Nanobody designs against an antibiotic biosynthesis monooxygenase

The target, from a Terrabacteria group organism: MIATEKGNMMISPKQPGTVLKMRAKAGKGDALFELTNKLHYNGDPDGPVDWILCQDDKDSDILWAFEFYKDADSFIRHFTNPAIEDGHDQVLELLAEMPMRVEVHAAFSSFQAK

The starting nanobody, numbered sequentially rather than by an antibody scheme: QVQLVESGGGLVQAGDSLRVSCAGSGFTSRIIARGWFRQAPGKEREFVASIFLSGRIKYADSVRGRFTISRDNAESMMYLQMNSLKPEDTAVYYCAAGDPVNFWYDSPDNYDYWGQGTQVTVSS

The two are predicted to dock like this:
């Protein structure tokens, strides 16, 4: 039994993460948002434990994702897990162009500041 | 450090088969996809085939049904079996490895590591 408290975790200092920008095909931004949100809730246990999905204020077909993982091992296991492939294929079908991904870590978080 | 070395290119006749190989070393856990690209004179590199860590395979439409990608993970080898070759398949064939963002498999920009290429020439 895996006793995880994934829903209780907050963005903590040093948590590894990614900043992802995705541009959907014209008019498919809402579909991309809904699919991405679904994949986070029903996805890989090693996937992001804390995330924020944002729609771009100037272009509703652009989604910005801020995703943080439990640790570096979880990050690697997530991206090498074949079980995520079907979901990512569905995302691929909605994209207009190659996504941008920047690897980061949480330096400070308002959840930890006080 | 990741290194990739292609071999097996050559001159063949239209309709022939040829198998090219890619020997890899220094792979990290961040290599989730390996693939073949090709570049004909005066053209941009184009996607041919890829194989993901899971074994999932993708092909360009122009080669589907004629080319087969495969691998031998124990030896870090990747292969491209090319059957029913046509003169338009003439190109330098490059093997590549990387971590395609959201499985965007057909862009060269998503592959960080490349071999030097092997020439395949198909005469009519």
């Amino acid at each position: 039994m895996i006793a995880t408290e994934k829903g209780n975790m907050m963005i903590s200092p040093k948590q590894p993460g990614t900043v992802l920008k995705m541009r959907a095909k014209a008019g498919k931004g809402d579909a991309l948002f809904e699919l991405t949100n679904k994949l986070h809730y029903n996805g890989d246990p090693d996937g992001p434990v804390d995330w924020i999905l944002c729609q771009d204020d100037k272009d509703s077909d652009i989604l910005w994702a801020f995703e943080f993982y439990k640790d570096a091992d979880s990050f690697i296991r997530h991206f090498t897990n074949p079980a995520i492939e079907d979901g990512h294929d569905q995302v691929l079908e909605l994209l207009a162009e190659m996504p941008m991904r920047v690897e980061v870590h949480a330096a400070f978080s308002s959840f930890q500041a006080k | 450090q990741v290194q990739l070395v292609e071999s097996g290119g050559g001159l063949v006749q239209a309709g022939d088969s040829l198998r090219v190989s890619c020997a890899g070393s220094g792979f990290t856990s961040r290599i989730i996809a390996r693939g073949w690209f090709r570049q004909a004179p005066g053209k941009e590199r184009e996607f041919v085939a890829s194989i993901f860590l899971s074994g999932r395979i993708k092909y360009a439409d122009s080669v589907r049904g004629r080319f087969t990608i495969s691998r031998d993970n124990a030896e870090s080898m990747m292969y491209l079996q090319m059957n029913s070759l046509k003169p338009e398949d003439t190109a330098v064939y490059y093997c590549a490895a990387g971590d395609p963002v959201n499985f965007w498999y057909d862009s060269p920009d998503n592959y960080d590591y490349w071999g030097q290429g092997t020439q395949v020439t198909v005469s009519s």

The site combines a helical stretch of the target, roughly F75 to L92, with the loop from L95 to P99 and nearby strand residues, including R101 and E103. All structures and binding effects here are computed, and would need experiments to confirm them. Each variant changes the incumbent, the best nanobody so far, and is compared with it.

The first variant combines R56Y in CDR2 with N102Y and S107M in CDR3. Binder R56 forms salt bridges with target E85, D86 and D89, N102 rests on target P99, and S107 grazes target M98. The variant is predicted to bind more weakly and has no reliable placement. Lost charge pairing or added bulk could be responsible.

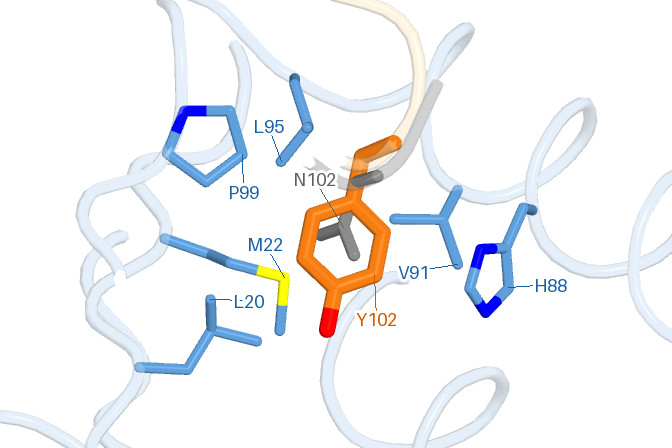
N102Y overlaid on the incumbent's pose near target M22, H88 and P99, with the old side chain gray, the new one orange and target residues blue. Dashes in these pictures mark polar contacts in a single prediction; the discussion ignores those that don't recur across predictions.

Next come R56H, V101D and N102F. Besides the same acid-facing arginine and P99-facing asparagine, this replaces binder V101, which lies against target P99 and R101. The calculation disfavors the set and leaves its pose uncertain. Aspartate might seem a partner for target R101, but burying a charge beside proline could be costly. No change is isolated here.

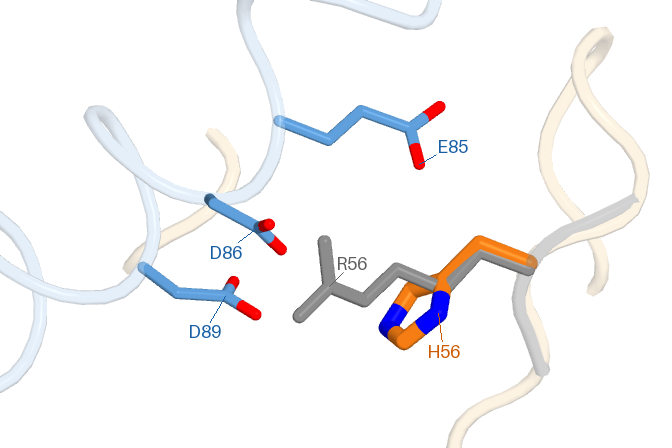
R56H overlaid on the incumbent's pose, with target E85, D86 and D89.

F103W enlarges a CDR3 ring that sits against target I84, E85 and H88. Predicted affinity decreases, and the model cannot place the nanobody with confidence. The indole may be too large for this spot on the helix.

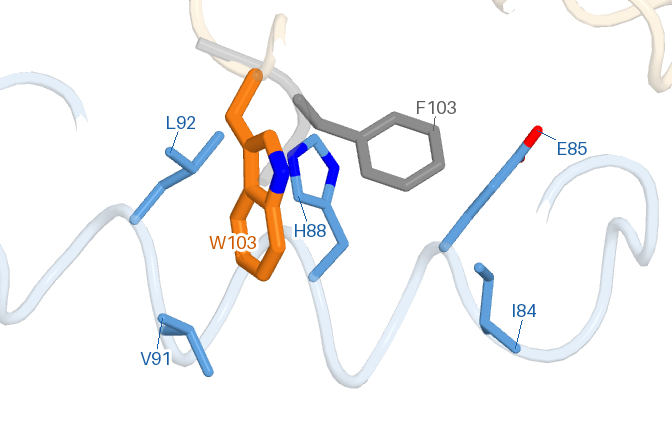
F103W beside target I84, E85 and H88.

S107R puts a long, charged side chain where the binder's serine only brushes target M98. This variant is predicted to bind worse, with no dependable pose. Methionine offers no charge partner, and a small residue may fit this edge more easily.

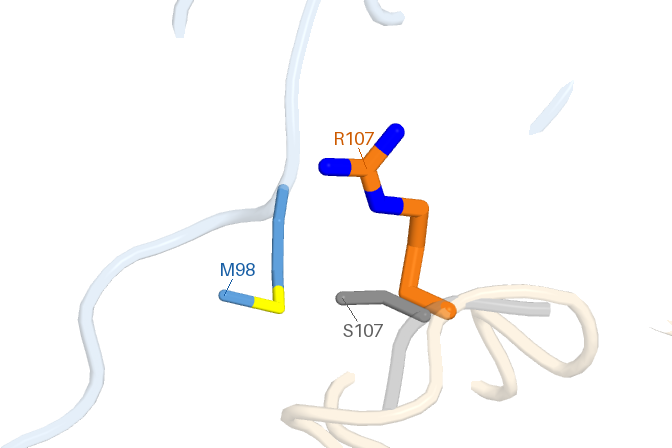
S107R and target M98.

N110S shortens another CDR3 residue, an asparagine that leans on target M98. The variant is predicted to bind more tightly and becomes the incumbent. The serine hardly reaches M98, so no added contact explains the gain. Perhaps the smaller residue lets the loop settle more comfortably.

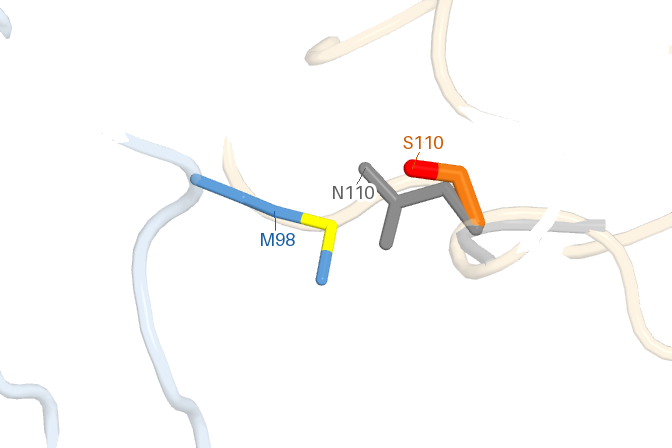
N110S and target M98.

R56H is now paired with D99Q. In the incumbent, binder R56 makes salt bridges with target E85 and D89, while CDR3's D99 pairs with target R101 and lies near the like-charged E103. By the model, this variant is much less likely to bind, and its position is unresolved. Both changes remove charge pairs, and either could drive the loss.

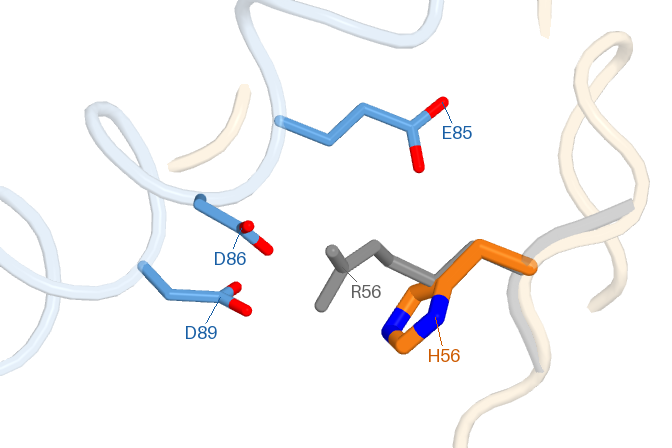
R56H laid onto the incumbent's pose near target E85, D86 and D89.

F103L, W104V and D109W rework CDR3. Binder F103 meets target I84, E85 and H88, W104 spreads across target L92, L95, E97, M98 and P99, and D109 touches target M98. Predicted affinity falls. The nanobody adopts a different pose, with L103 on target A31, V104 on target K28 and W109 making no lasting contact. Losing the broad tryptophan surface plausibly unseats it, though the changes cannot be separated.

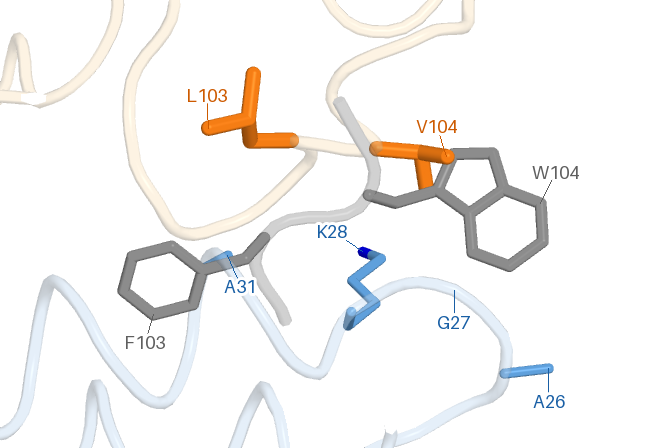
W104V and F103L near target K28 and A31, with the old binder laid onto the new pose.

V101G removes the binder side chain that lies against target P99 and R101. The calculation strongly disfavors it and yields no trustworthy pose. Valine probably supplies a close nonpolar fit against the proline ring and the arginine's stem, whereas glycine would leave a gap and loosen CDR3.

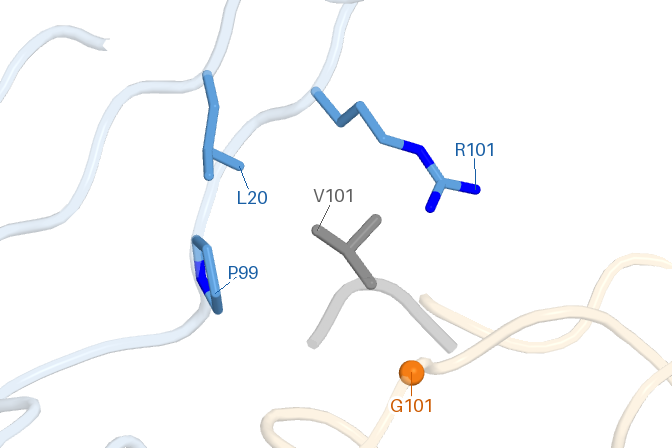
V101G overlaid on the incumbent's pose, with target L20, P99 and R101.

S29G in CDR1 comes with N102L and F103L in CDR3. Binder S29 skims target I76 and T80, N102 touches target H88 and P99, and F103 contacts target I84, E85 and H88. The combination is predicted to bind better and is carried forward. L102 keeps the asparagine's partners and adds target M22, L103 stays on E85 and H88, and G29 has no stable contact. Binder R30 gains target F75, while binder S54 leaves target P82. Leucine at 102 may suit the largely nonpolar recess better than an amide, but the credit belongs to the set.

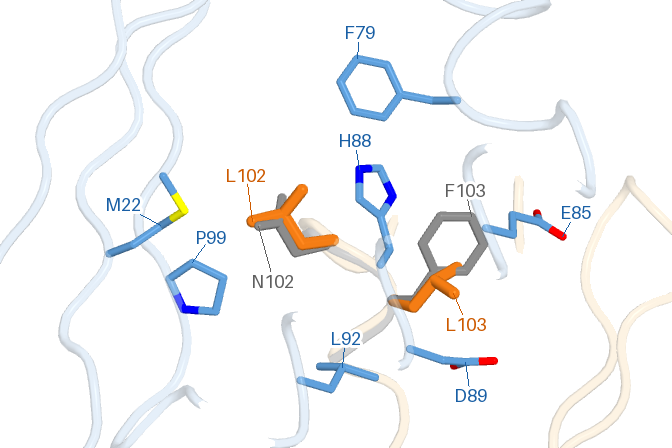
N102L and F103L among target M22, E85, H88 and P99.

R34M is tried together with V101G. Binder R34, in CDR1, has no consistent contact with the target, while V101 still rests on target P99 and R101. Predicted affinity drops sharply, and no clear pose emerges. The glycine was damaging alone and could account for this, so little can be said about R34M.

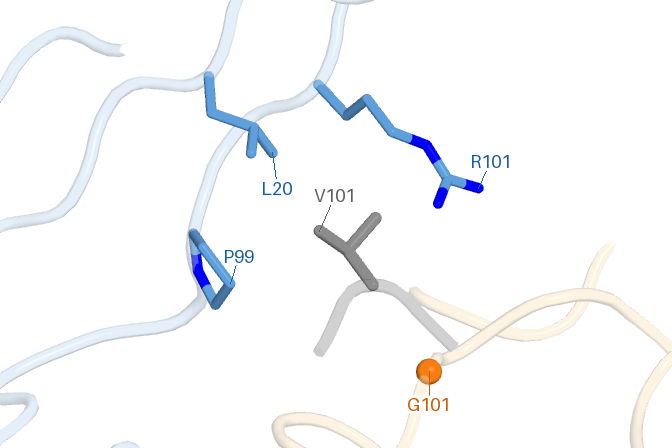
V101G laid onto the incumbent's pose beside target L20, P99 and R101.

R30K, D99G and Y105H span CDR1 and CDR3. Binder R30 lies on target F75 and I76 and forms a salt bridge with target E103, near the like-charged R101. Binder D99 pairs with that R101, and Y105 covers target L92. The variant is predicted to bind far more weakly and cannot be placed reliably. Lysine preserves the positive charge, but glycine gives up a salt bridge and histidine offers leucine less nonpolar surface, so several causes are possible.

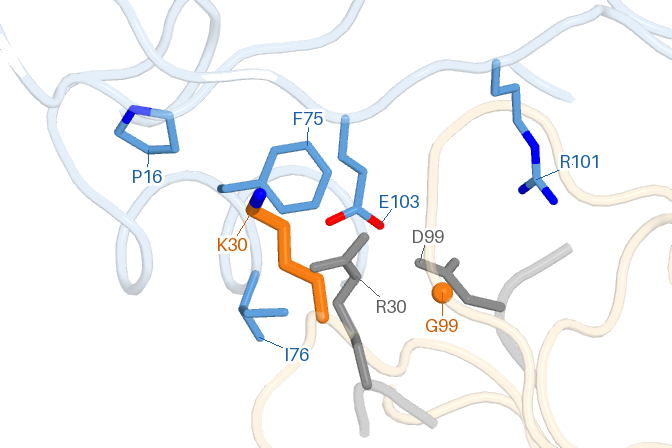
R30K and D99G with target F75, I76, R101 and E103.

V101G returns on its own, now in the incumbent carrying L102 and L103, again removing the side chain against target P99 and R101. It is much less likely to bind, by the model, and its pose is undefined. The neighboring leucines apparently cannot make up for the missing valine.

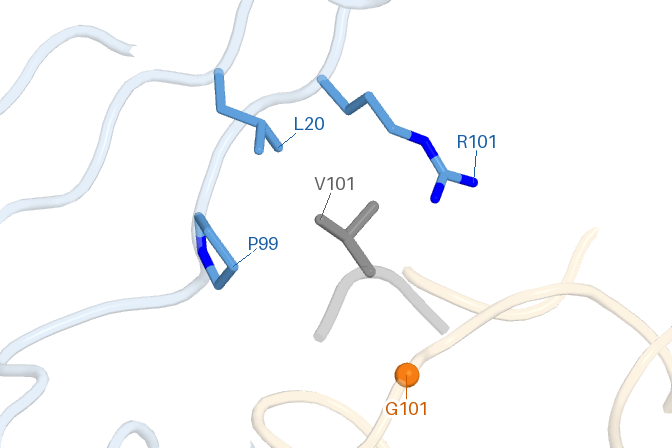
V101G superimposed on the incumbent's pose near target L20, P99 and R101.

Another variant joins I32V in CDR1 to L103W and W104R. Binder I32 touches target T80, L103 meets target E85 and H88, and W104 covers target L92 and the loop from L95 to P99. The set is heavily disfavored by the calculation, with no convincing placement. Tryptophan at 103 already fared poorly alone, and arginine at 104 probably adds to the harm by bringing charge to a mostly hydrophobic patch.

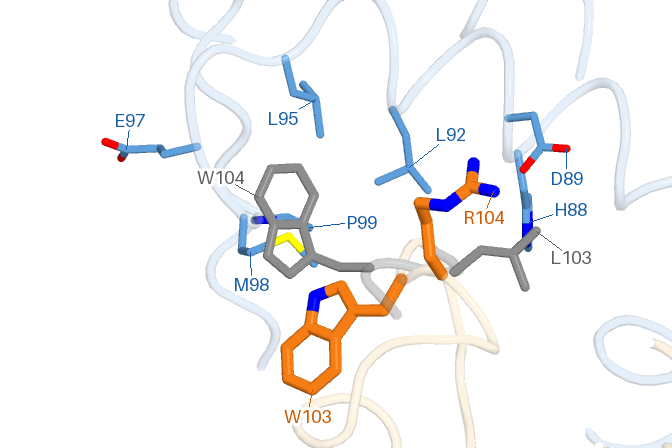
L103W and W104R with target H88, L92, L95, M98 and P99.

R56N and S107T follow. Binder R56 forms salt bridges with target E85, D86 and D89 and a hydrogen bond to the backbone of target P82, while S107 grazes target M98. Predicted affinity increases, making this the new incumbent. N56 hydrogen-bonds to D89, and T107 remains marginal at M98. Binder L53 gains contact with P82 and a backbone hydrogen bond to E85, and binder R30 shifts from target F75 and I76 to T80. The arginine's salt bridges are thus dispensable in this model. A short amide may let CDR2 sit closer to the helix, although neither change is tested alone.

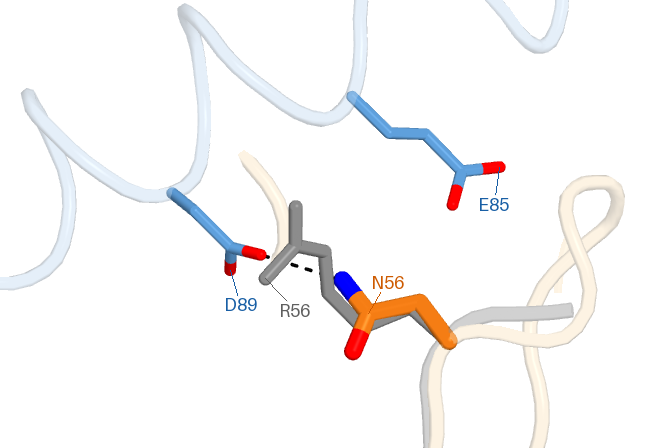
R56N with target E85 and D89, the old binder laid onto the new pose.

F52R in CDR2 is combined with V101H and W104I. Binder F52 only just reaches target E85, V101 lies on target P99 and R101, and W104 spans the target patch from L92 to P99. The variant is predicted to bind much worse, and its pose is unreliable. Any attraction between the new arginine and E85 may be outweighed by disturbing the nonpolar fit of CDR3.

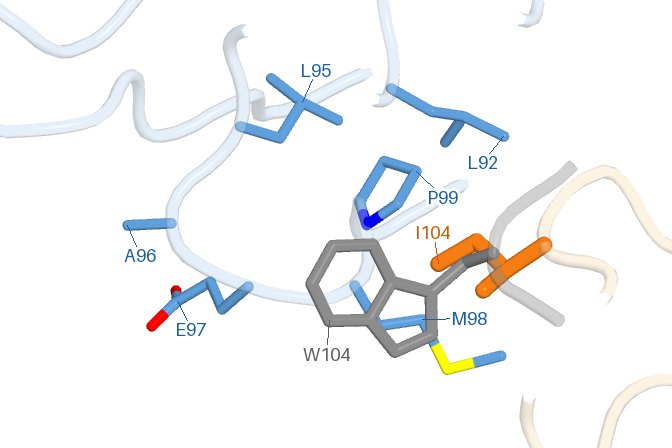
W104I against target L92, L95, E97, M98 and P99.

L53E and S54G in CDR2 come with Y105Q. Binder L53 rests on target T80 and P82, both it and S54 hydrogen-bond to target E85, and Y105 lies on target L92. Predicted affinity decreases steeply, with no settled pose. Glutamate near E85 would likely be repelled, glycine lacks serine's hydroxyl, and glutamine is a poorer partner for leucine. Any of these could contribute.

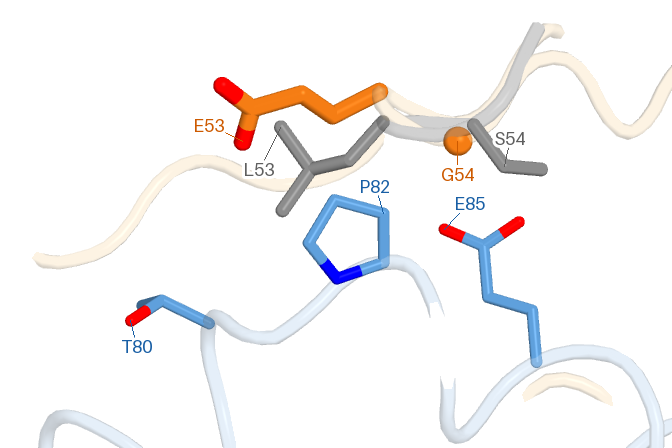
L53E and S54G overlaid on the incumbent's pose, with target T80, P82 and E85.

T107M lengthens the CDR3 residue that lightly brushes target M98. The calculation disfavors it by a wide margin. The methionine does pack against M98, but binder L102 loses its contact with target L20. Added bulk at the rim may pull the loop out of its deeper seat, which would also fit the earlier result with arginine here.

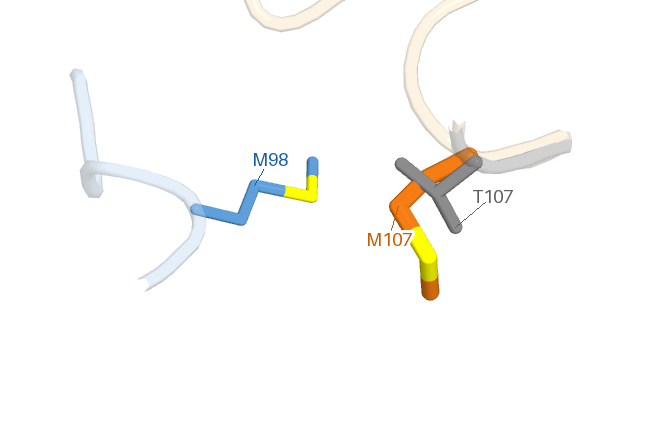
T107M and target M98.

F52N replaces the CDR2 phenylalanine that makes only a glancing contact with target E85. The variant is predicted to bind far more weakly and has no credible pose. So small a contact does not explain the loss. The ring may instead support the nanobody's own loops.

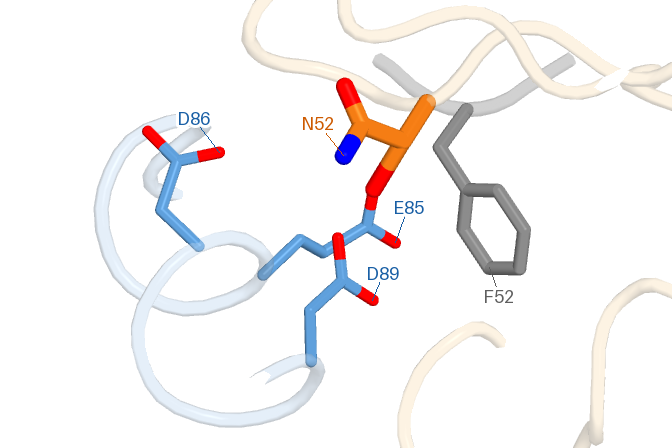
F52N near target E85, D86 and D89.

The best design overall carries S29G, R56N, N102L, F103L, S107T and N110S. It is predicted to bind much better than the start, with a confidently modelled interface.

Its sequence: QVQLVESGGGLVQAGDSLRVSCAGSGFTGRIIARGWFRQAPGKEREFVASIFLSGNIKYADSVRGRFTISRDNAESMMYLQMNSLKPEDTAVYYCAAGDPVLLWYDTPDSYDYWGQGTQVTVSS

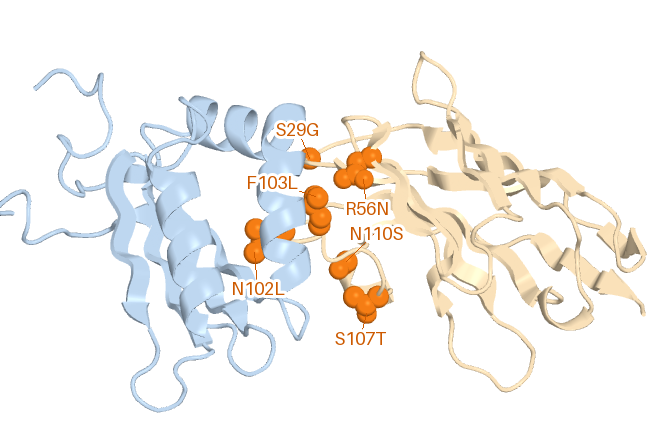
The final complex, with the target pale blue, the binder pale orange and side chains that differ from the start as orange spheres.

For this target, the predictions favor a nonpolar CDR3 core with polar contacts around it. Binder V101 lies against target P99 and R101, and is the best-supported requirement. L102 fills the recess formed by target L20, M22, H88, V91, L95 and P99, while L103 rests on the helix at E85, H88 and D89. W104 covers target L92 and the adjoining loop, with Y105 alongside. The evidence for leucine at 102 and 103 and for the aromatics at 104 and 105 comes from combined changes.

Around that core, the favored design pairs binder R30 with target E103, D99 with target R101, and K58 with target D89. Binder L53 supplies nonpolar contact with target T80 and P82, and S54 and N56 supply hydrogen bonds to target E85 and D89, respectively. The calculations also favor keeping binder F52 and using small polar residues at 107 and 110. They argue against glycine at 101, tryptophan at 103 and long side chains at 107, even when these add a contact with target M98.